# Nanobody variants against a Shewanella monooxygenase

The target was an antibiotic biosynthesis monooxygenase from Shewanella, or possibly one domain of it. Its binding site combined helices, strands and a long loop, with aromatic and aliphatic side chains alongside several glutamates. All structures and outcomes here were computed from a model, so they are plausible predictions that no measurement has confirmed.

Target sequence: MIAVIFEVVPTKEGKEEYLHVAAEMRQYLEGRKGLISIERFQSLTDDGKVLSLSFWDDMASITQWRNQMAHSIAEQTGIVPCLFNAYRIRVAEVVQDYSETVHEAAE

Starting nanobody: QVQLQESGGGLVQAGGSLRLSCAASERIFSLAVFGWYRQAPGKEREFVATIDSRGSTYYADSVKGRFTISRDNAKNTVYLQMNSLKPEDTAVYYCAAYVVMPNGFASYWGQGTQVTVSS

Predicted starting complex, target first:
């Protein structure tokens, strides 16, 4: 299992666009083989920072999704000036995975 | 392959106007922030204008009030209307698209179109 840890610091002007594009992207991610989950989190200590956290079966699943999206390998370069001040991407292998549901949600 | 197809470049007299076009695929168009960049000989590529997927626009100070970026969702095309052209605007103009991916960014560039402004 591969974790993609994508930290972004959007510009003031770019934050709404970033979130809008993220919502539009959902239609291309829904039901994807090999995508386990994706979610975005707002930093509690830095209101300028957003985390996009996704989990995938393996690197091949990420590559397959990218090929279906673009039909080719696309160049990965810089940040459009109106969207981000900074970003960091870490790709990690999950070495342990366990969970528990303590209280079920009503209904 | 994703393709950006630029058109509308050429030779124009100072004070004149040109409209550049950039046609894109529907998938890229709905997800991308589009921009125009330019590069004069011996200089670094510089930002000109961007338009986001919601229609919000940004301009370099050197082109504000003279250039207008727009999009036509029915044609999947982005335009750069260039008015009051100056010899300093002479450059190769590039259309670019940027897409935020779960695992990073993707950028797509056109081949460039020459704009030459004669005095």
């Amino acid at each position: 299992m591969i974790a993609v840890i994508f930290e972004v610091v959007p510009t003031k002007e770019g934050k709404e666009e970033y979130l809008h594009v993220a919502a539009e992207m959902r239609q291309y991610l829904e039901g994807r083989k090999g995508l386990i989950s994706i979610e975005r989190f707002q930093s509690l200590t830095d209101d300028g920072k957003v985390l996009s956290l996704s989990f995938w079966d393996d690197m091949a699943s990420i590559t397959q999704w990218r090929n279906q999206m673009a039909h080719s390998i696309a160049e990965q370069t810089g940040i459009v000036p109106c969207l981000f001040n900074a970003y960091r991407i870490r790709v990690a292998e999950v070495v342990q995975d366990y969970s528990e549901t303590v209280h079920e949600a009503a209904e | 392959q994703v393709q950006l197809q630029e058109s509308g470049g050429g030779l124009v007299q100072a004070g004149g106007s040109l409209r550049l076009s950039c046609a894109a695929s529907e998938r890229i168009f709905s997800l991308a922030v589009f921009g125009w960049y330019r590069q004069a000989p011996g200089k670094e590529r510089e930002f000109v204008a961007t338009i986001d997927s919601r229609g919000s626009t940004y301009y370099a100070d050197s082109v504000k009030g003279r250039f207008t970026i727009s999009r036509d969702n029915a044609k999947n095309t982005v335009y750069l209307q260039m008015n009051s052209l100056k010899p300093e605007d002479t450059a190769v103009y590039y259309c670019a698209a940027y897409v935020v991916m779960p695992n990073g960014f993707a950028s797509y560039w056109g081949q460039g179109t020459q704009v030459t402004v004669s005095s």

Numbering runs sequentially along each chain, without an antibody scheme. Initially, the binder's CDR1 lay mainly against target Glu24, Met25 and Tyr28, and CDR2 gathered around target Glu17. CDR3 reached hydrophobic target residues including Phe6, Leu29, Trp65 and Phe84. Each round made replacements in the parent sequence, meaning the best design up to that point, and was judged against it.

## Round 1: A106N

The CDR3 replacement A106N left the score essentially unchanged and was not kept. Alanine had no consistent partner, and asparagine only grazed target Arg66, Ala70 and Glu75, suggesting a peripheral position. Elsewhere, binder Arg27 came near the like-charged target Arg32.

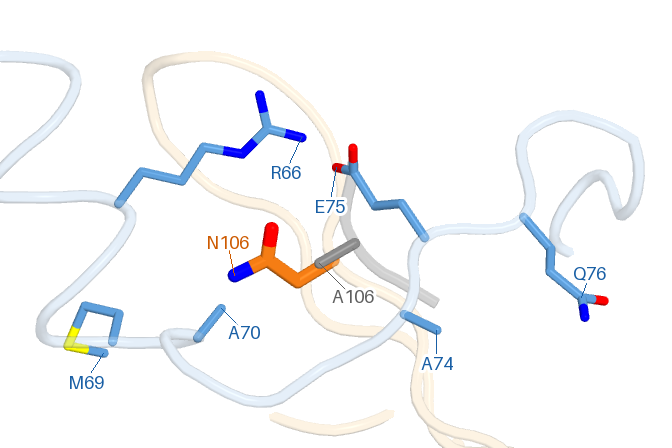
A106N is shown with the old side chain in gray, the new one in orange, and target residues including Arg66, Ala70 and Glu75 in blue. The close-ups each come from a single predicted structure, whose polar contacts are dashed; the text follows the consensus of the predictions, so the two can differ.

## Round 2: D52F

D52F, in CDR2, was predicted to improve binding and entered the parent sequence. Aspartate had held a negative charge close to target Glu17. Phenylalanine still touched Glu17 and also covered target Glu13, Gly14, Cys82 and Leu83. Broader packing probably helped, perhaps together with relief of the charge repulsion.

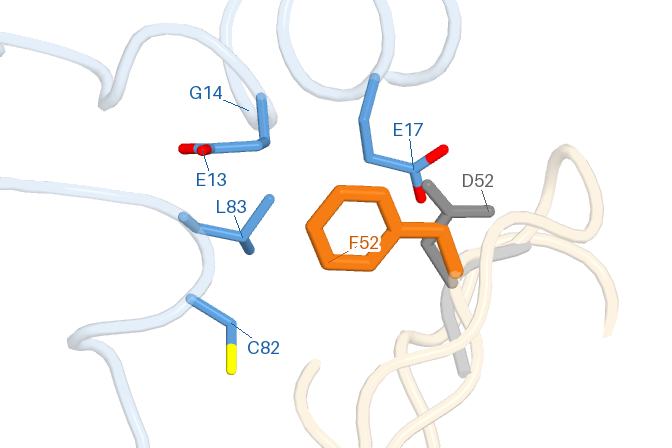
D52F is shown among target Glu13, Gly14, Glu17, Cys82 and Leu83.

## Round 3: S107R

With S107R in CDR3, the predicted effect was neutral, and the parent sequence stood. Serine had only brushed target Ala74, whereas arginine lay against target Glu75, forming a salt bridge and a hydrogen bond between the backbones. These favorable-looking contacts did not explain the lack of gain.

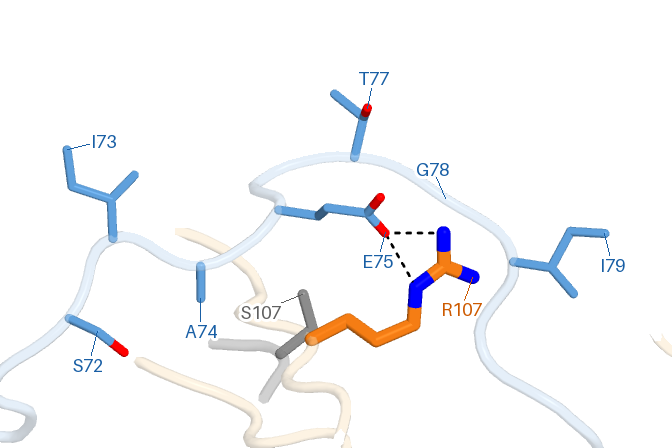
S107R appears beside target Ala74, Glu75 and Thr77.

## Round 4: M101W/F105L

The CDR3 pair M101W/F105L was superior by the score, and both replacements were carried forward. Methionine had made marginal contact with target Phe6 and Trp65, while the larger tryptophan settled against target Met25 and Leu29. Leucine retained the old phenylalanine's contact with target Phe84 and traded Phe6 and Tyr87 for Val80, as binder Val100 picked up Phe6. The loop may have fitted the hydrophobic surface better, though neither replacement could be credited alone.

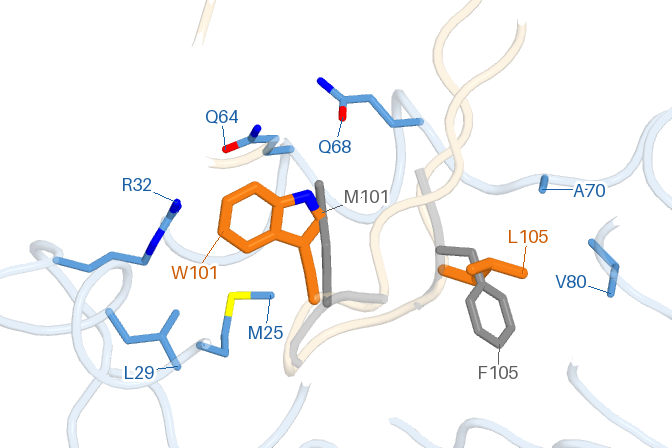
M101W/F105L is shown with target Met25, Leu29 and Val80.

## Round 5: S53K

S53K, in CDR2, was predicted to impair binding and was dropped. Serine had hydrogen-bonded to target Glu17 through both backbone and side chain. Lysine kept the backbone bond, stretched over target His20 and Val21, and formed a salt bridge with Glu24. That apparently did not repay the loss of the hydroxyl's bond and of packing elsewhere, including that of binder Ile28 on target Met25 and Tyr28.

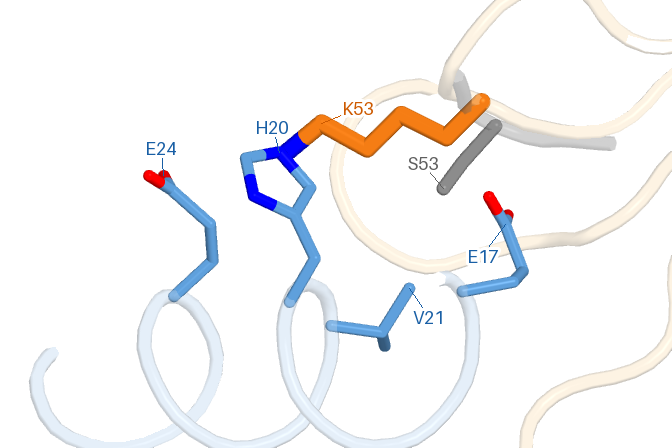
S53K is drawn with target Glu17, His20, Val21 and Glu24.

## Round 6: L31G/F52V

L31G/F52V, spanning CDR1 and CDR2, was far inferior by the score and was discarded. Leucine had rested on target Glu24, Met25 and Tyr28, and phenylalanine on the patch around target Gly14 and Cys82. The variant could not be placed reliably, so its contacts were unknown. Shrinking both hydrophobic side chains plausibly removed too much packing.

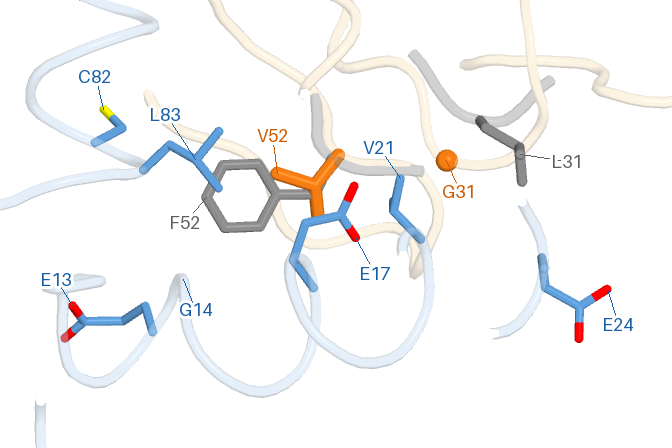
L31G/F52V is laid onto the parent sequence's pose, near target Glu17, Glu24, Cys82 and Leu83.

## Round 7: N103F/Y108N

The predicted effect of N103F/Y108N in CDR3 was strongly negative, and neither replacement was kept. Phenylalanine preserved contact with target Val4, Trp56 and Trp65 but lost Ile62, whose backbone had hydrogen-bonded to the asparagine. At binder position 108, tyrosine had touched and hydrogen-bonded to target Gln68, while the shorter asparagine found no stable partner. Either loss could have mattered.

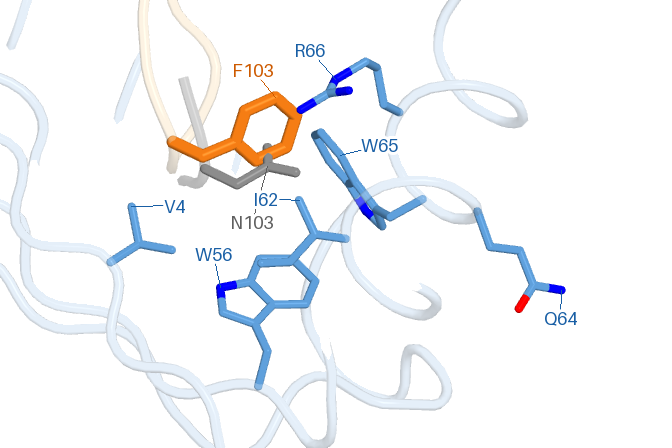
N103F is shown among target Val4, Trp56, Ile62 and Trp65.

## Round 8: P102N

P102N, in CDR3, was inferior by the score, so proline stayed. Both residues lay against target Leu29 and Ile38, leaving the difference unexplained by contacts. Proline may have steadied the loop, and a polar amide may have suited these aliphatic neighbors poorly.

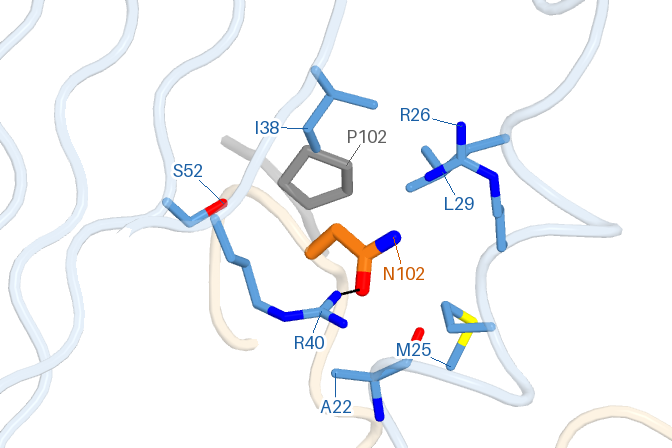
P102N appears with target Met25, Leu29 and Ile38.

## Round 9: S107R

S107R returned in a CDR3 that now carried M101W/F105L, and this time its predicted effect was positive. It joined the parent sequence. Serine had made a backbone hydrogen bond with target Gln68 and another hydrogen bond to Glu75. Arginine engaged Glu75 through both a backbone pairing and a salt bridge, and leaned on target Thr77. Binder Gln3 also gained a hydrogen bond to target Ser72, while binder Ile28 and Tyr98 added packing. The contrast with round 3 suggested that arginine's value depended on the surrounding loop.

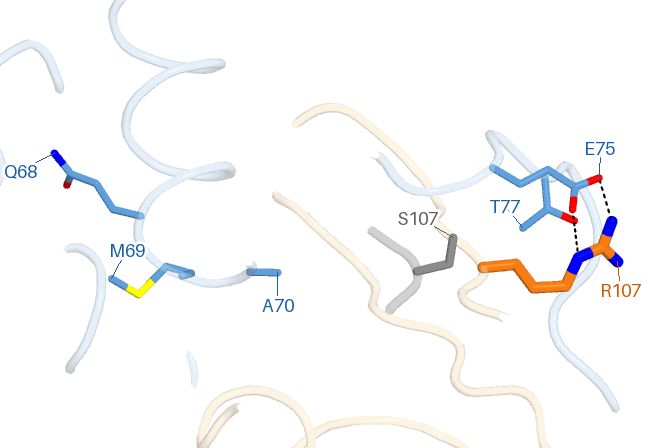
S107R is shown with target Gln68, Glu75 and Thr77.

## Round 10: S53H/W101I

S53H/W101I, in CDR2 and CDR3, was predicted to impair binding severely and was set aside. Histidine preserved serine's hydrogen bonds to target Glu17 and added packing there and on His20. Tryptophan had by now come to lie on target Trp65, Arg66, Met69 and Ala70, a surface that isoleucine scarcely reached, and the variant shifted on the target. Loss of the large ring was the likelier cause, although it was not tested alone.

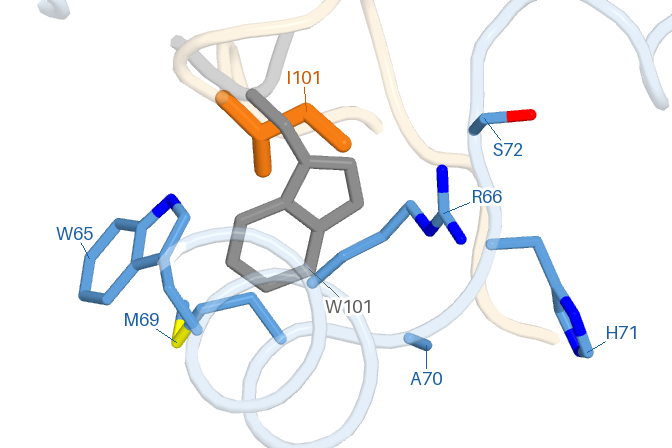
W101I is drawn beside target Trp65, Arg66, Met69 and Ala70.

## Round 11: L105P

L105P, in CDR3, was about level by the score, and leucine was retained. In the parent sequence it touched target Phe6, Thr77, Gly78, Val80, Phe84 and Tyr87, with a backbone hydrogen bond to Thr77. Proline, which has no backbone amide hydrogen, lacked that bond and kept only Val80 and Tyr87. The contacts did not reveal why this was tolerated.

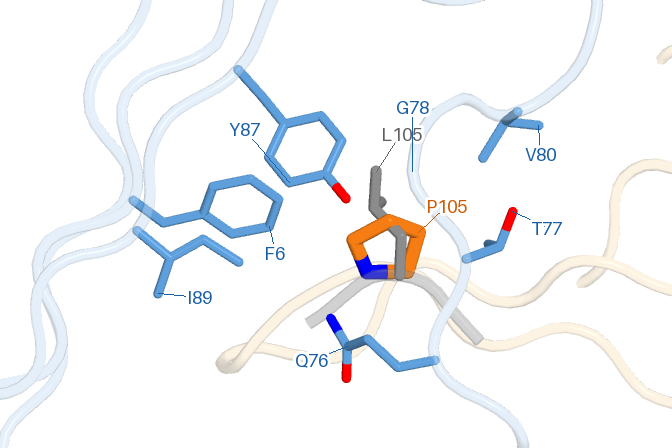
L105P is shown among target Phe6, Thr77, Val80 and Tyr87.

## Round 12: Y58R/P102I

Combining CDR2 and CDR3 replacements, Y58R/P102I had a large negative predicted effect and was rejected. Tyrosine had spanned target Glu13 and Cys82, but arginine held only Cys82. Isoleucine kept proline's contacts with target Leu29 and Ile38 and gained a backbone hydrogen bond to target Ser52, yet lost Trp56 and Trp65. Reduced packing at either position, or an altered loop shape, could have been responsible.

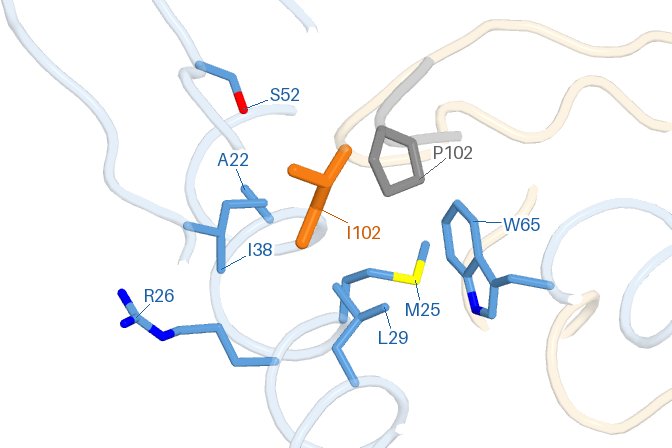
P102I appears with target Leu29, Ile38, Ser52 and Trp65.

## Round 13: F52N

F52N, in CDR2, was far inferior by the score, so phenylalanine remained. Asparagine touched only target Glu17, giving up Gly14, Cys82 and Leu83. Hydrogen bonds from binder Gln3 and Glu26 to target Ser72 and His71 also disappeared. Since asparagine is uncharged, the result suggested that phenylalanine offered valuable packing beyond the removal of aspartate's charge.

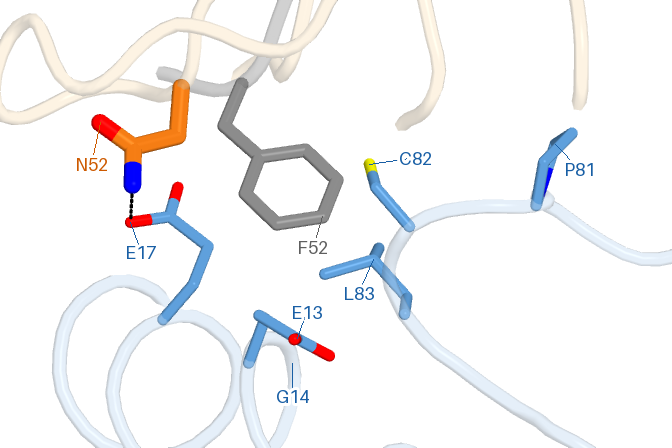
F52N is shown with target Gly14, Glu17, Cys82 and Leu83.

## Round 14: Y98R

The CDR3 replacement Y98R was predicted to impair binding and was not adopted. Tyrosine had lain along target Thr77, Ile79, Val80 and Pro81. Arginine instead touched target Ser72, hydrogen-bonded to the Ala70 backbone and formed a salt bridge with Glu75, while the binder changed position. The new polar contacts seemed a poor exchange for a ring on a largely nonpolar stretch of loop.

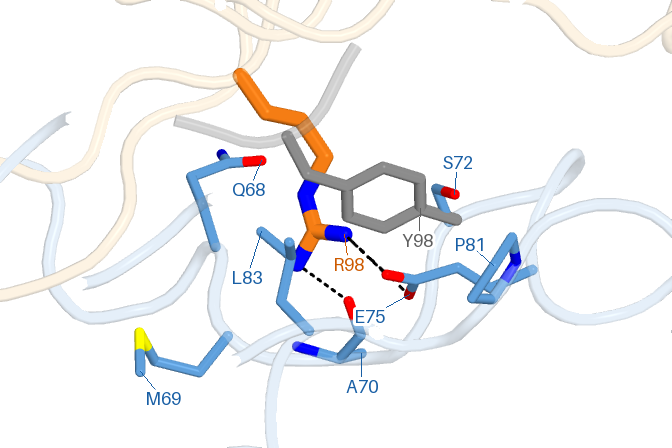
Y98R is drawn with target Ala70, Ser72, Glu75 and Pro81.

## Round 15: A106V/R107S

For A106V/R107S in CDR3, the predicted effect was negative, and the parent sequence was unchanged. Valine, like alanine, made only glancing contact. Serine gave up arginine's salt bridge and backbone bond with target Glu75, along with its packing on Thr77. Undoing round 9 probably explained the decline, though a contribution from valine could not be excluded.

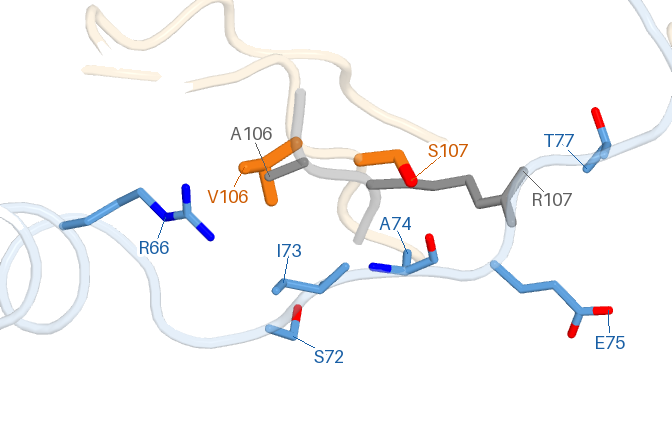
A106V/R107S is shown near target Arg66, Ile73, Glu75 and Thr77.

## Round 16: G104F/L105H

G104F/L105H, in CDR3, was predicted to impair binding greatly and was not carried forward. Glycine had skimmed target Phe6 and Ile89, whereas phenylalanine lay on Arg66 and Ala70. Histidine hydrogen-bonded to target Tyr87 and the Gly78 backbone, but lost leucine's packing on Val80 and Phe84 and its bond to Thr77. The loop may have needed glycine's flexibility, or histidine may have been too polar for its surroundings.

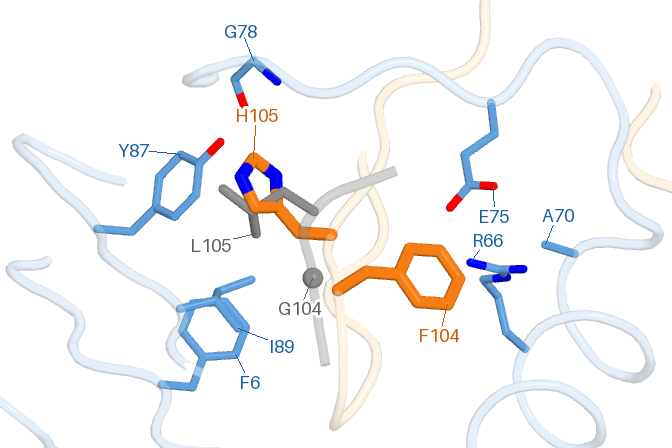
G104F/L105H appears with target Phe6, Arg66, Ala70, Gly78 and Tyr87.

## The final design

The best design carried D52F/M101W/F105L/S107R. It was far superior to the start by the score, and its interface was predicted with confidence.

Final sequence: QVQLQESGGGLVQAGGSLRLSCAASERIFSLAVFGWYRQAPGKEREFVATIFSRGSTYYADSVKGRFTISRDNAKNTVYLQMNSLKPEDTAVYYCAAYVVWPNGLARYWGQGTQVTVSS

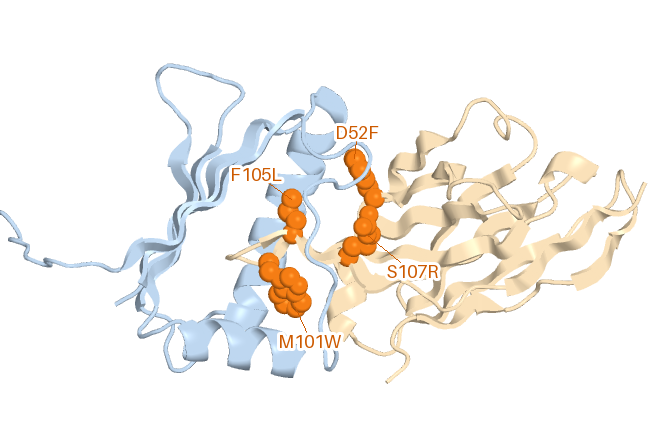
The final complex is shown with the target in pale blue, the binder in pale orange, and the side chains of D52F/M101W/F105L/S107R as orange spheres.

## What this target wants from a binder

In CDR2, the predictions favored an aromatic ring at binder position 52, spanning target Gly14, Glu17, Cys82 and Leu83, and a serine at 53 to hydrogen-bond with Glu17. In CDR3, they favored tyrosine at 98 along the target loop, proline at 102 against target Leu29 and Ile38, and arginine at 107 paired with target Glu75. That arginine helped only once binder Trp101 and Leu105 were present. A large aromatic side chain appeared to suit position 101 and a nonpolar one position 105, where proline also served.

Binder Leu31, Tyr58, Asn103, Gly104 and Tyr108 looked worth preserving, although each was changed only as part of a pair. Position 106 seemed to contribute little.

The predictions disfavored short polar residues at binder positions 52 and 102, and long, positively charged ones at 53 and 98. The target's glutamates readily offered salt bridges, but variants that gained one at the cost of established packing were predicted to bind less well.